# Shaping a nanobody against pimeloyl-ACP methyl ester carboxylesterase

The target sequence: MKTHHSPMPSGSSGIVSTLPVARPVAGLAGFEHKFATVDGLRLHYVTGGNPQGDVVVLLAGFPESWFAWRKVMGLLAKTYRVVAPDLPGQGDSDRPMDGYDTQTLASHVHGLLQQLGITRYCLAAHDIGA

The starting nanobody: QVQLQESGGGLVQAGGSLRLSCAASGRTISDLVIGWFRQAPGKEREFVATIIPILGVTYYTDSVKGRFTISRDNAKNTVYLQMNSLKPDDTAVYYCAAVDVLDAEGLDPSDYDYWGQGTQVTVSS

Predicted starting complex, target first:
Amino acid sequence: MKTHHSPMPSGSSGIVSTLPVARPVAGLAGFEHKFATVDGLRLHYVTGGNPQGDVVVLLAGFPESWFAWRKVMGLLAKTYRVVAPDLPGQGDSDRPMDGYDTQTLASHVHGLLQQLGITRYCLAAHDIGA
Amino acid sequence: QVQLQESGGGLVQAGGSLRLSCAASGRTISDLVIGWFRQAPGKEREFVATIIPILGVTYYTDSVKGRFTISRDNAKNTVYLQMNSLKPDDTAVYYCAAVDVLDAEGLDPSDYDYWGQGTQVTVSS
């Protein structure tokens, strides 16, 4: 008679996939704070607007966050489905030790959009600081 | 400091067309939300059209939809209002206004920080 234990994952170093529950954005009707795990990183993003609209993705430059867009998001929301992620190192997203080159940051944004099922979108970027 | 200068106003017959220009200086229009407002005699200044530069998003007041088109030329740092099928009710002083894109909250005159001097449009019946 054989008994087997389910193997426990070894080396659970904070990569557990429990994510904060979506919460309304205070003062911005129809928008929520959400989280996703992308390439082993926890990324925060704000989303809302017209669920039937074309998707617009708003990227802020460092040291800003999604918060830079908070005012204009209301104007866009009537027409667009809006997604405003915090890049790694911004706002409520993870802050890895490296991977801040443009190509790696772009791959994380792509991974997030893929996870959200977004295959067509318009990208708007405010200046990423020097 | 942003300066805005409107041009292209004038007298036109009903059914005609006119193109207004708003030349900006001091800042690139790629950083500004720019809109057109108008004020007829005895009336308050009202929203006509606006363009958000980052995505090219446009908004129009209902009475001008399908007749007016707002556009931009970044190389000339200029925003245009193409006005077709003009009606006597379109008679007004037309103003160009601007605000930093990150400060843009609404479409009311109070939402804009910079204003031009205005250009008269008169549509005769």

Our target was pimeloyl-ACP methyl ester carboxylesterase from Pseudomonadota, possibly just one domain of it. Every structure and binding effect here came from computational prediction, and none was measured at the bench. Residues are numbered sequentially along each chain, without an antibody scheme.

The site was largely hydrophobic. On the target, helices supplied Trp69, Lys71, Val72, Leu75 and Leu76, a loop added Tyr80, and strands offered Val56, Cys122, Ala124 and His126. The nanobody met this surface with CDR2 and CDR3, mostly through aliphatic side chains, along with a salt bridge and hydrogen bonds to the target's backbone. Each trial modified the best design so far, the incumbent, and was judged against it.

## Trial 1: L107I

We began in CDR3, where L107I replaced a leucine resting on target Leu75 with its isomer. Predicted binding was weaker, and the leucine stayed. The variant could not be placed reliably, so we can only suspect that branching nearer the backbone spoiled the fit.

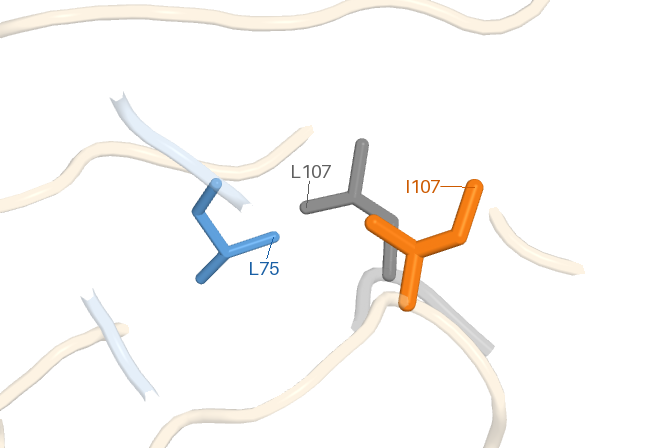
L107I beside target Leu75, with the old side chain gray, the new one orange and the target residue blue. Each close-up shows one of several predicted models, with close polar atoms joined by dashes; the text goes by what most predictions agree on, which may be fewer bonds.

## Trial 2: I52K/Y59D

In CDR2, I52K/Y59D changed an isoleucine touching target Leu75 and a tyrosine hydrogen-bonded to that residue's backbone. The variant was expected to be a far weaker binder and was dropped. No dependable pose emerged. Burying charges against a hydrophobic helix was probably costly, though neither substitution could be blamed individually.

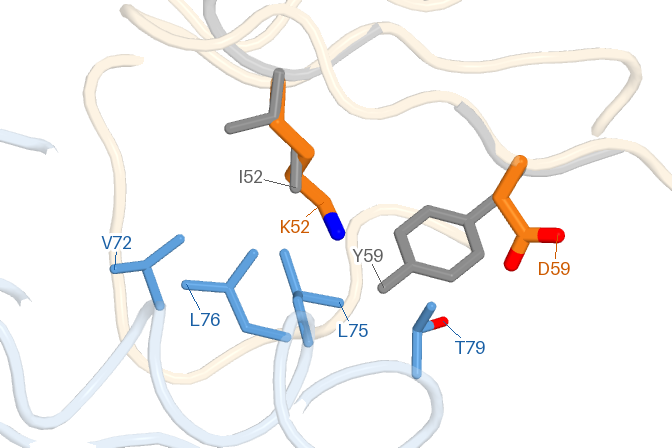
I52K/Y59D overlaid on the earlier design's pose, with target Val72, Leu75, Leu76 and Thr79.

## Trial 3: L55I

L55I swapped isomers in CDR2, where the leucine lay against target Val56 and Cys122. Predicted binding became far stronger, making this the incumbent.

Ile55 kept target Val56 and traded Cys122 for Ala124. Elsewhere, binder Val101 picked up target Trp69 as binder Ile54 left it, and binder Ile52 eased away from target Leu75. The loops may have settled differently, but these contacts did not explain so large a gain.

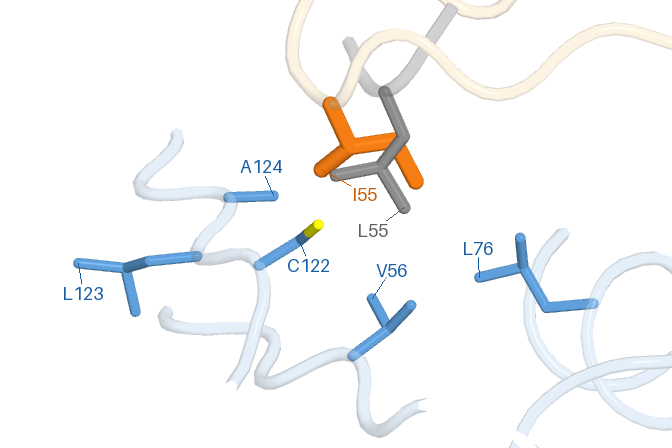
L55I among target Val56, Leu76, Cys122, Leu123 and Ala124.

## Trial 4: V101K/E105M

Back in CDR3, V101K/E105M altered the valine on target Trp69 and a glutamate lying along target Lys71. Predicted binding was much weaker, so the incumbent stood. The modelled arrangement was too uncertain to read. Adding a positive charge and removing a negative one near Lys71 may have been unfavorable, but the two effects could not be separated.

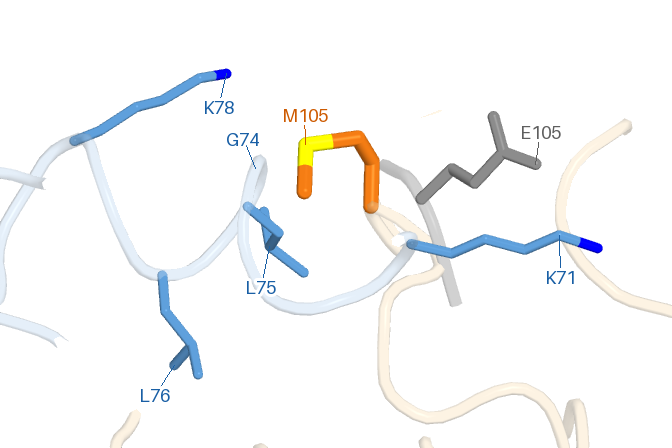
E105M overlaid on the earlier design's pose, near target Lys71, Leu75 and Lys78.

## Trial 5: D103N

D103N neutralized the CDR3 aspartate that formed a salt bridge with target Lys71. Predicted binding hardly moved, and Asp103 was retained. The asparagine only grazed Lys71, suggesting that the bridge contributed little overall, perhaps because water competed for both charges.

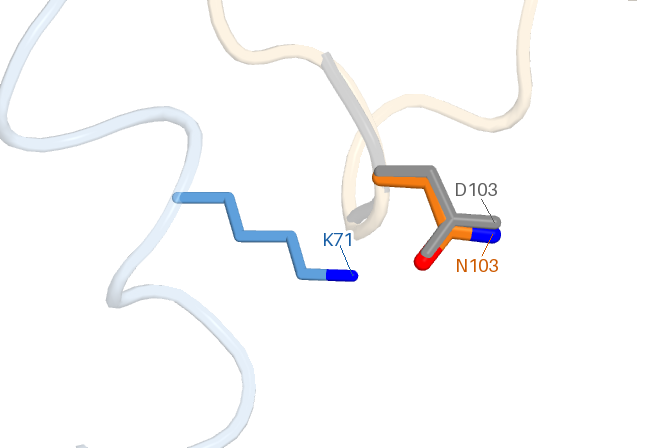
D103N next to target Lys71.

## Trial 6: L102A

With L102A, a CDR3 leucine nestled against target Ala68, Trp69 and His126 was cut back to a methyl side chain. This was expected to be a weaker binder and was set aside. Ala102 merely brushed target Ala68 and Lys71. Binder Ile54 gained contact with target His126, but apparently could not make up for the missing hydrophobic surface.

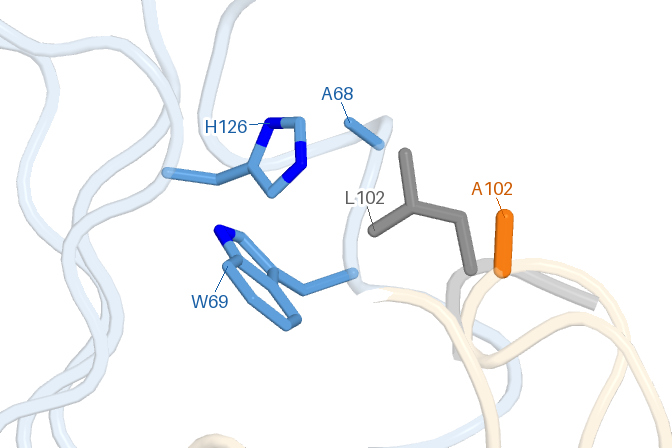
L102A with target Ala68, Trp69 and His126.

## Trial 7: L102F

L102F put an aromatic ring in place of that same leucine, facing target Ala68, Trp69 and His126. Predicted binding was stronger, and Phe102 joined Ile55 in the incumbent.

The ring kept the leucine's partners, while binder Ile54 reached target His126. Since that extra contact had also appeared with alanine, the likelier explanation was the ring itself, which offered a broad, flat face to aromatic neighbors.

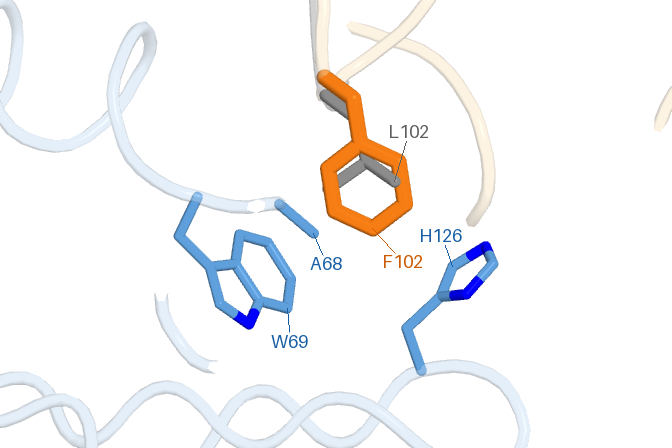
L102F with target Ala68, Trp69 and His126.

## Trial 8: G106I

G106I gave a branched side chain to a CDR3 glycine that just skimmed target Leu75. The prediction was for weaker binding, so glycine remained. Ile106 found no lasting partner, binder Ile55 lost target Val56, and the bridge from binder Asp103 to target Lys71 broke. The loop may have depended on glycine's small size or backbone freedom.

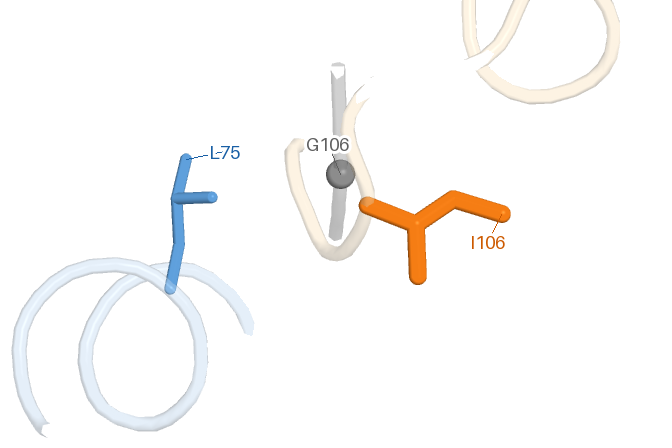
G106I near target Leu75.

## Trial 9: D103N

D103N returned, now alongside Phe102, again replacing the aspartate paired with target Lys71. Expected binding was essentially unchanged, and the incumbent held. This time Asn103 hydrogen-bonded to the lysine, so a neutral polar group seemed to serve about as well as a charge.

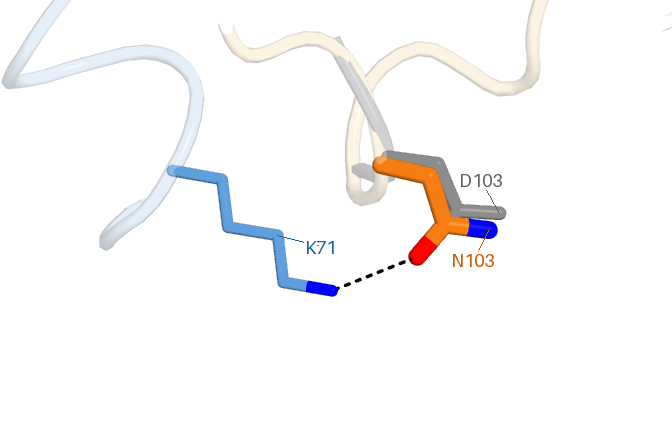
D103N in the Phe102 background, beside target Lys71.

## Trial 10: V57L

In CDR2, V57L lengthened a valine seated against target Leu76 and Tyr80. Predicted binding weakened, and the substitution was discarded. Leu57 kept those partners and added target Thr79, so lost contacts were not the explanation. Perhaps the backbone here preferred a side chain branched at the beta carbon.

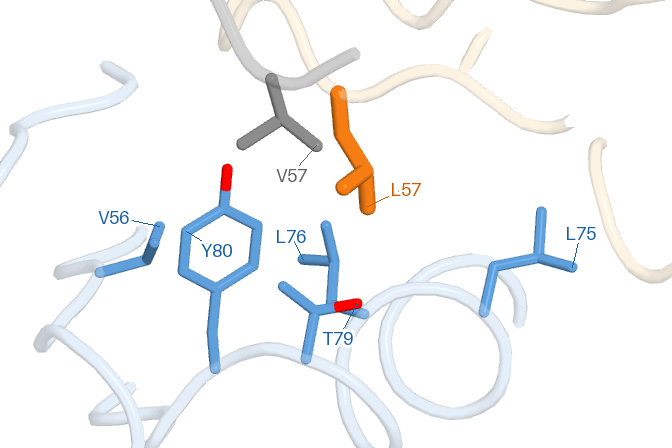
V57L with target Leu76, Thr79, Tyr80 and their neighbors.

## Trial 11: I55L/V57I

I55L/V57I changed two CDR2 residues: Ile55, then touching target Val56, Leu58, Leu76 and Ala124, and Val57, on target Leu76 and Tyr80. The pair was predicted to bind about as well as the incumbent and was not adopted. Leu55 exchanged target Leu58 for Cys122, while Ile57 kept the valine's partners. Both substitutions may have been neutral, or their effects may have cancelled.

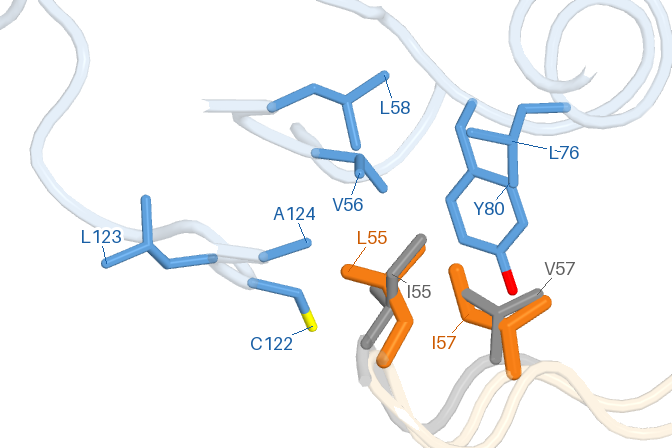
I55L/V57I among target Val56, Leu58, Leu76, Tyr80, Cys122 and Ala124.

## Trial 12: I52F

I52F enlarged a CDR2 isoleucine that lay only loosely against target Val72, Leu75 and Leu76. The result was expected to be a weaker binder, and Ile52 stayed.

The ring did settle onto target Val72 and Leu75. However, binder Ile54 lost target His126, and binder Ile55 lost target Val56 and Leu76. The added bulk probably pushed the rest of the loop out of place.

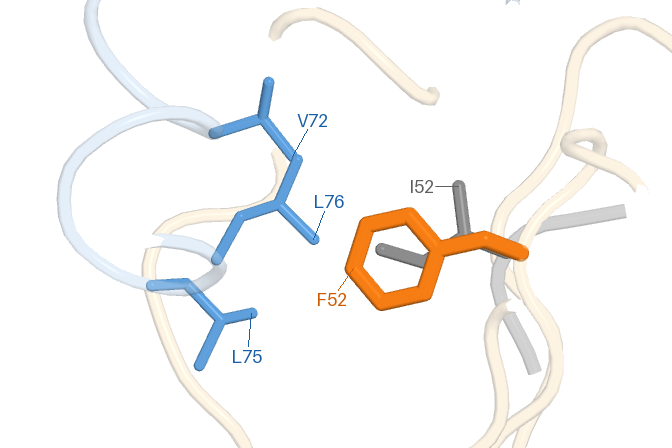
I52F facing target Val72, Leu75 and Leu76.

## Trial 13: L107A

L107A shortened the CDR3 leucine that leaned on target Leu75. Predicted binding came out weaker, leaving the incumbent in place. Ala107 made no consistent contact, and the losses spread: binder Ile55, Tyr59 and Asp103 gave up their packing or salt bridge with target Leu76, Leu75 and Lys71, respectively. Together with L107I, this suggested that leucine's particular reach and shape helped brace both loops.

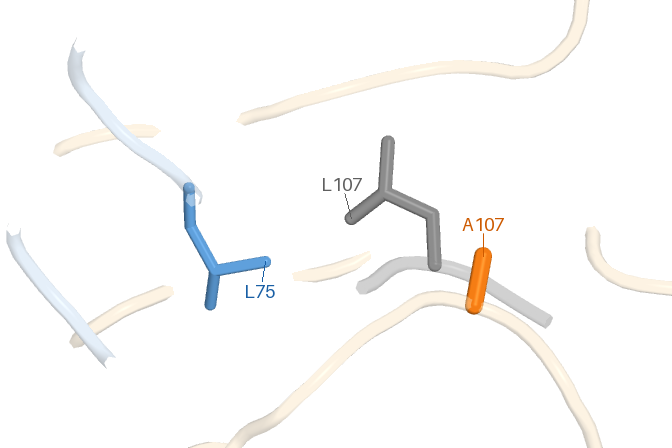
L107A beside target Leu75.

## Trial 14: P53V/V57I

P53V/V57I replaced a CDR2 proline that had no persistent target partner, together with the valine on target Leu76 and Tyr80. This variant was expected to be a stronger binder, and both substitutions entered the incumbent.

Val53 likewise made no stable contact, Ile57 kept the same partners, and binder Ile55 lost target Val56. None of that explained the gain. Removing proline may have relaxed the loop, or isoleucine may have filled its space better, but neither was tested alone.

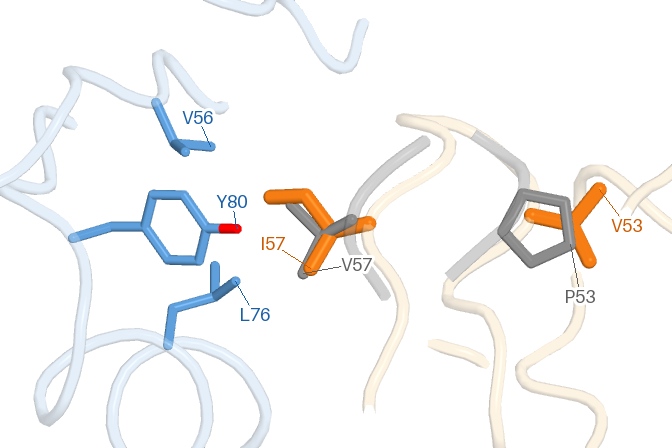
P53V/V57I with target Val56, Leu76 and Tyr80.

## Trial 15: I55L

I55L restored the original leucine where Ile55 now rested on target Ala124. Predicted binding stayed about level, so isoleucine was kept. Leu55 touched target Val56, Leu58, Leu76, Cys122, Leu123 and Ala124, yet that wider reach brought no benefit. Isoleucine's earlier advantage apparently depended on the surrounding sequence.

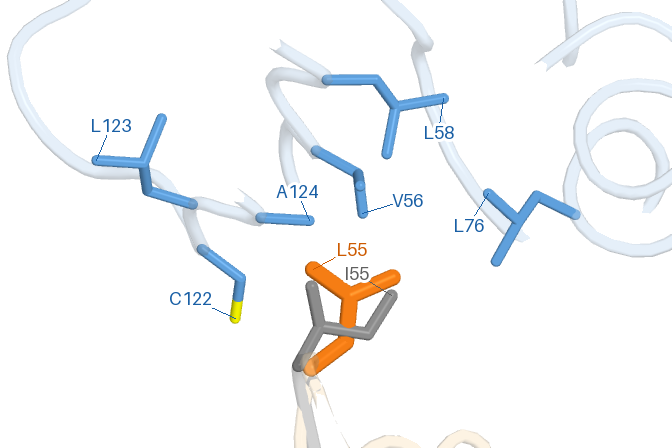
I55L among target Val56, Leu58, Leu76, Cys122, Leu123 and Ala124.

## Trial 16: V101Y

V101Y placed a tyrosine where the CDR3 valine met target Trp69. Predicted binding was far weaker, and valine remained. Tyr101 lay against target Trp69 and His126 and hydrogen-bonded to the histidine, but binder Phe102 lost both of those partners. The adjacent rings seemed to compete for one patch, with tyrosine displacing the more useful occupant.

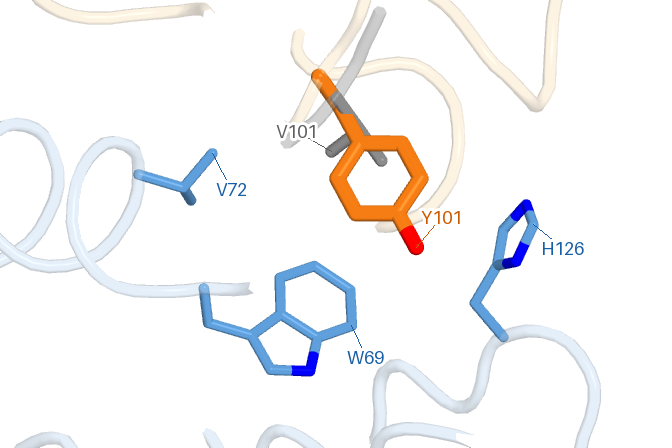
V101Y with target Trp69, Val72 and His126.

## What the target wanted

The best design carried P53V/L55I/V57I/L102F: QVQLQESGGGLVQAGGSLRLSCAASGRTISDLVIGWFRQAPGKEREFVATIIVIIGITYYTDSVKGRFTISRDNAKNTVYLQMNSLKPDDTAVYYCAAVDVFDAEGLDPSDYDYWGQGTQVTVSS

It was expected to be a far stronger binder than the starting nanobody, and its interface was modelled with confidence.

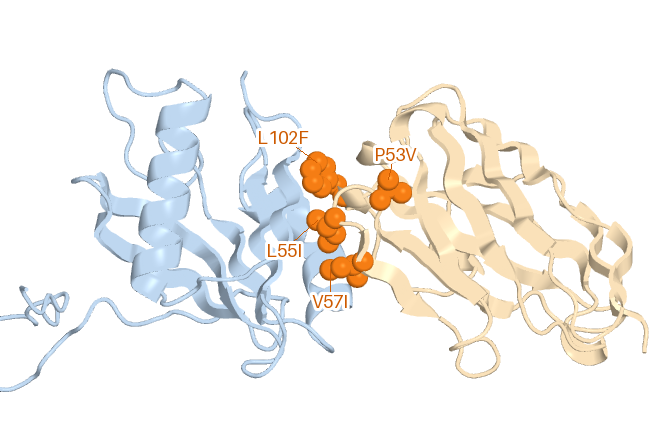
The whole final complex, with the target pale blue, the binder pale orange and side chains that differ from the start as orange spheres.

The predictions favored branched aliphatic side chains across CDR2. Binder Ile52 and Ile57 covered target Leu76, with Ile57 also on Tyr80, while binder Ile54 and Ile55 met target Ala124. Isoleucine at binder position 55 brought the large early gain, although leucine matched it later. Val53 and Ile57 were supported only as a pair.

In CDR3, they favored phenylalanine at 102 against target Ala68, Trp69 and His126, a compact valine at 101, glycine at 106, and leucine at 107 on target Leu75. Hydrogen bonds completed the interface, from binder Asp31 to target His126 and from binder Tyr59 and Ala104 to the backbone of target Leu75 and Val72, respectively. Binder position 103 accepted either aspartate or asparagine opposite target Lys71.

The predictions argued against the charge-altering pairs at binder positions 52/59 and 101/105, rings at 52 or 101, leucine at 57, bulk at 106, isoleucine at 107, and trimming 102 or 107 to alanine. What they favored throughout was a hydrophobic side chain shaped to fill its own space while leaving its neighbors seated.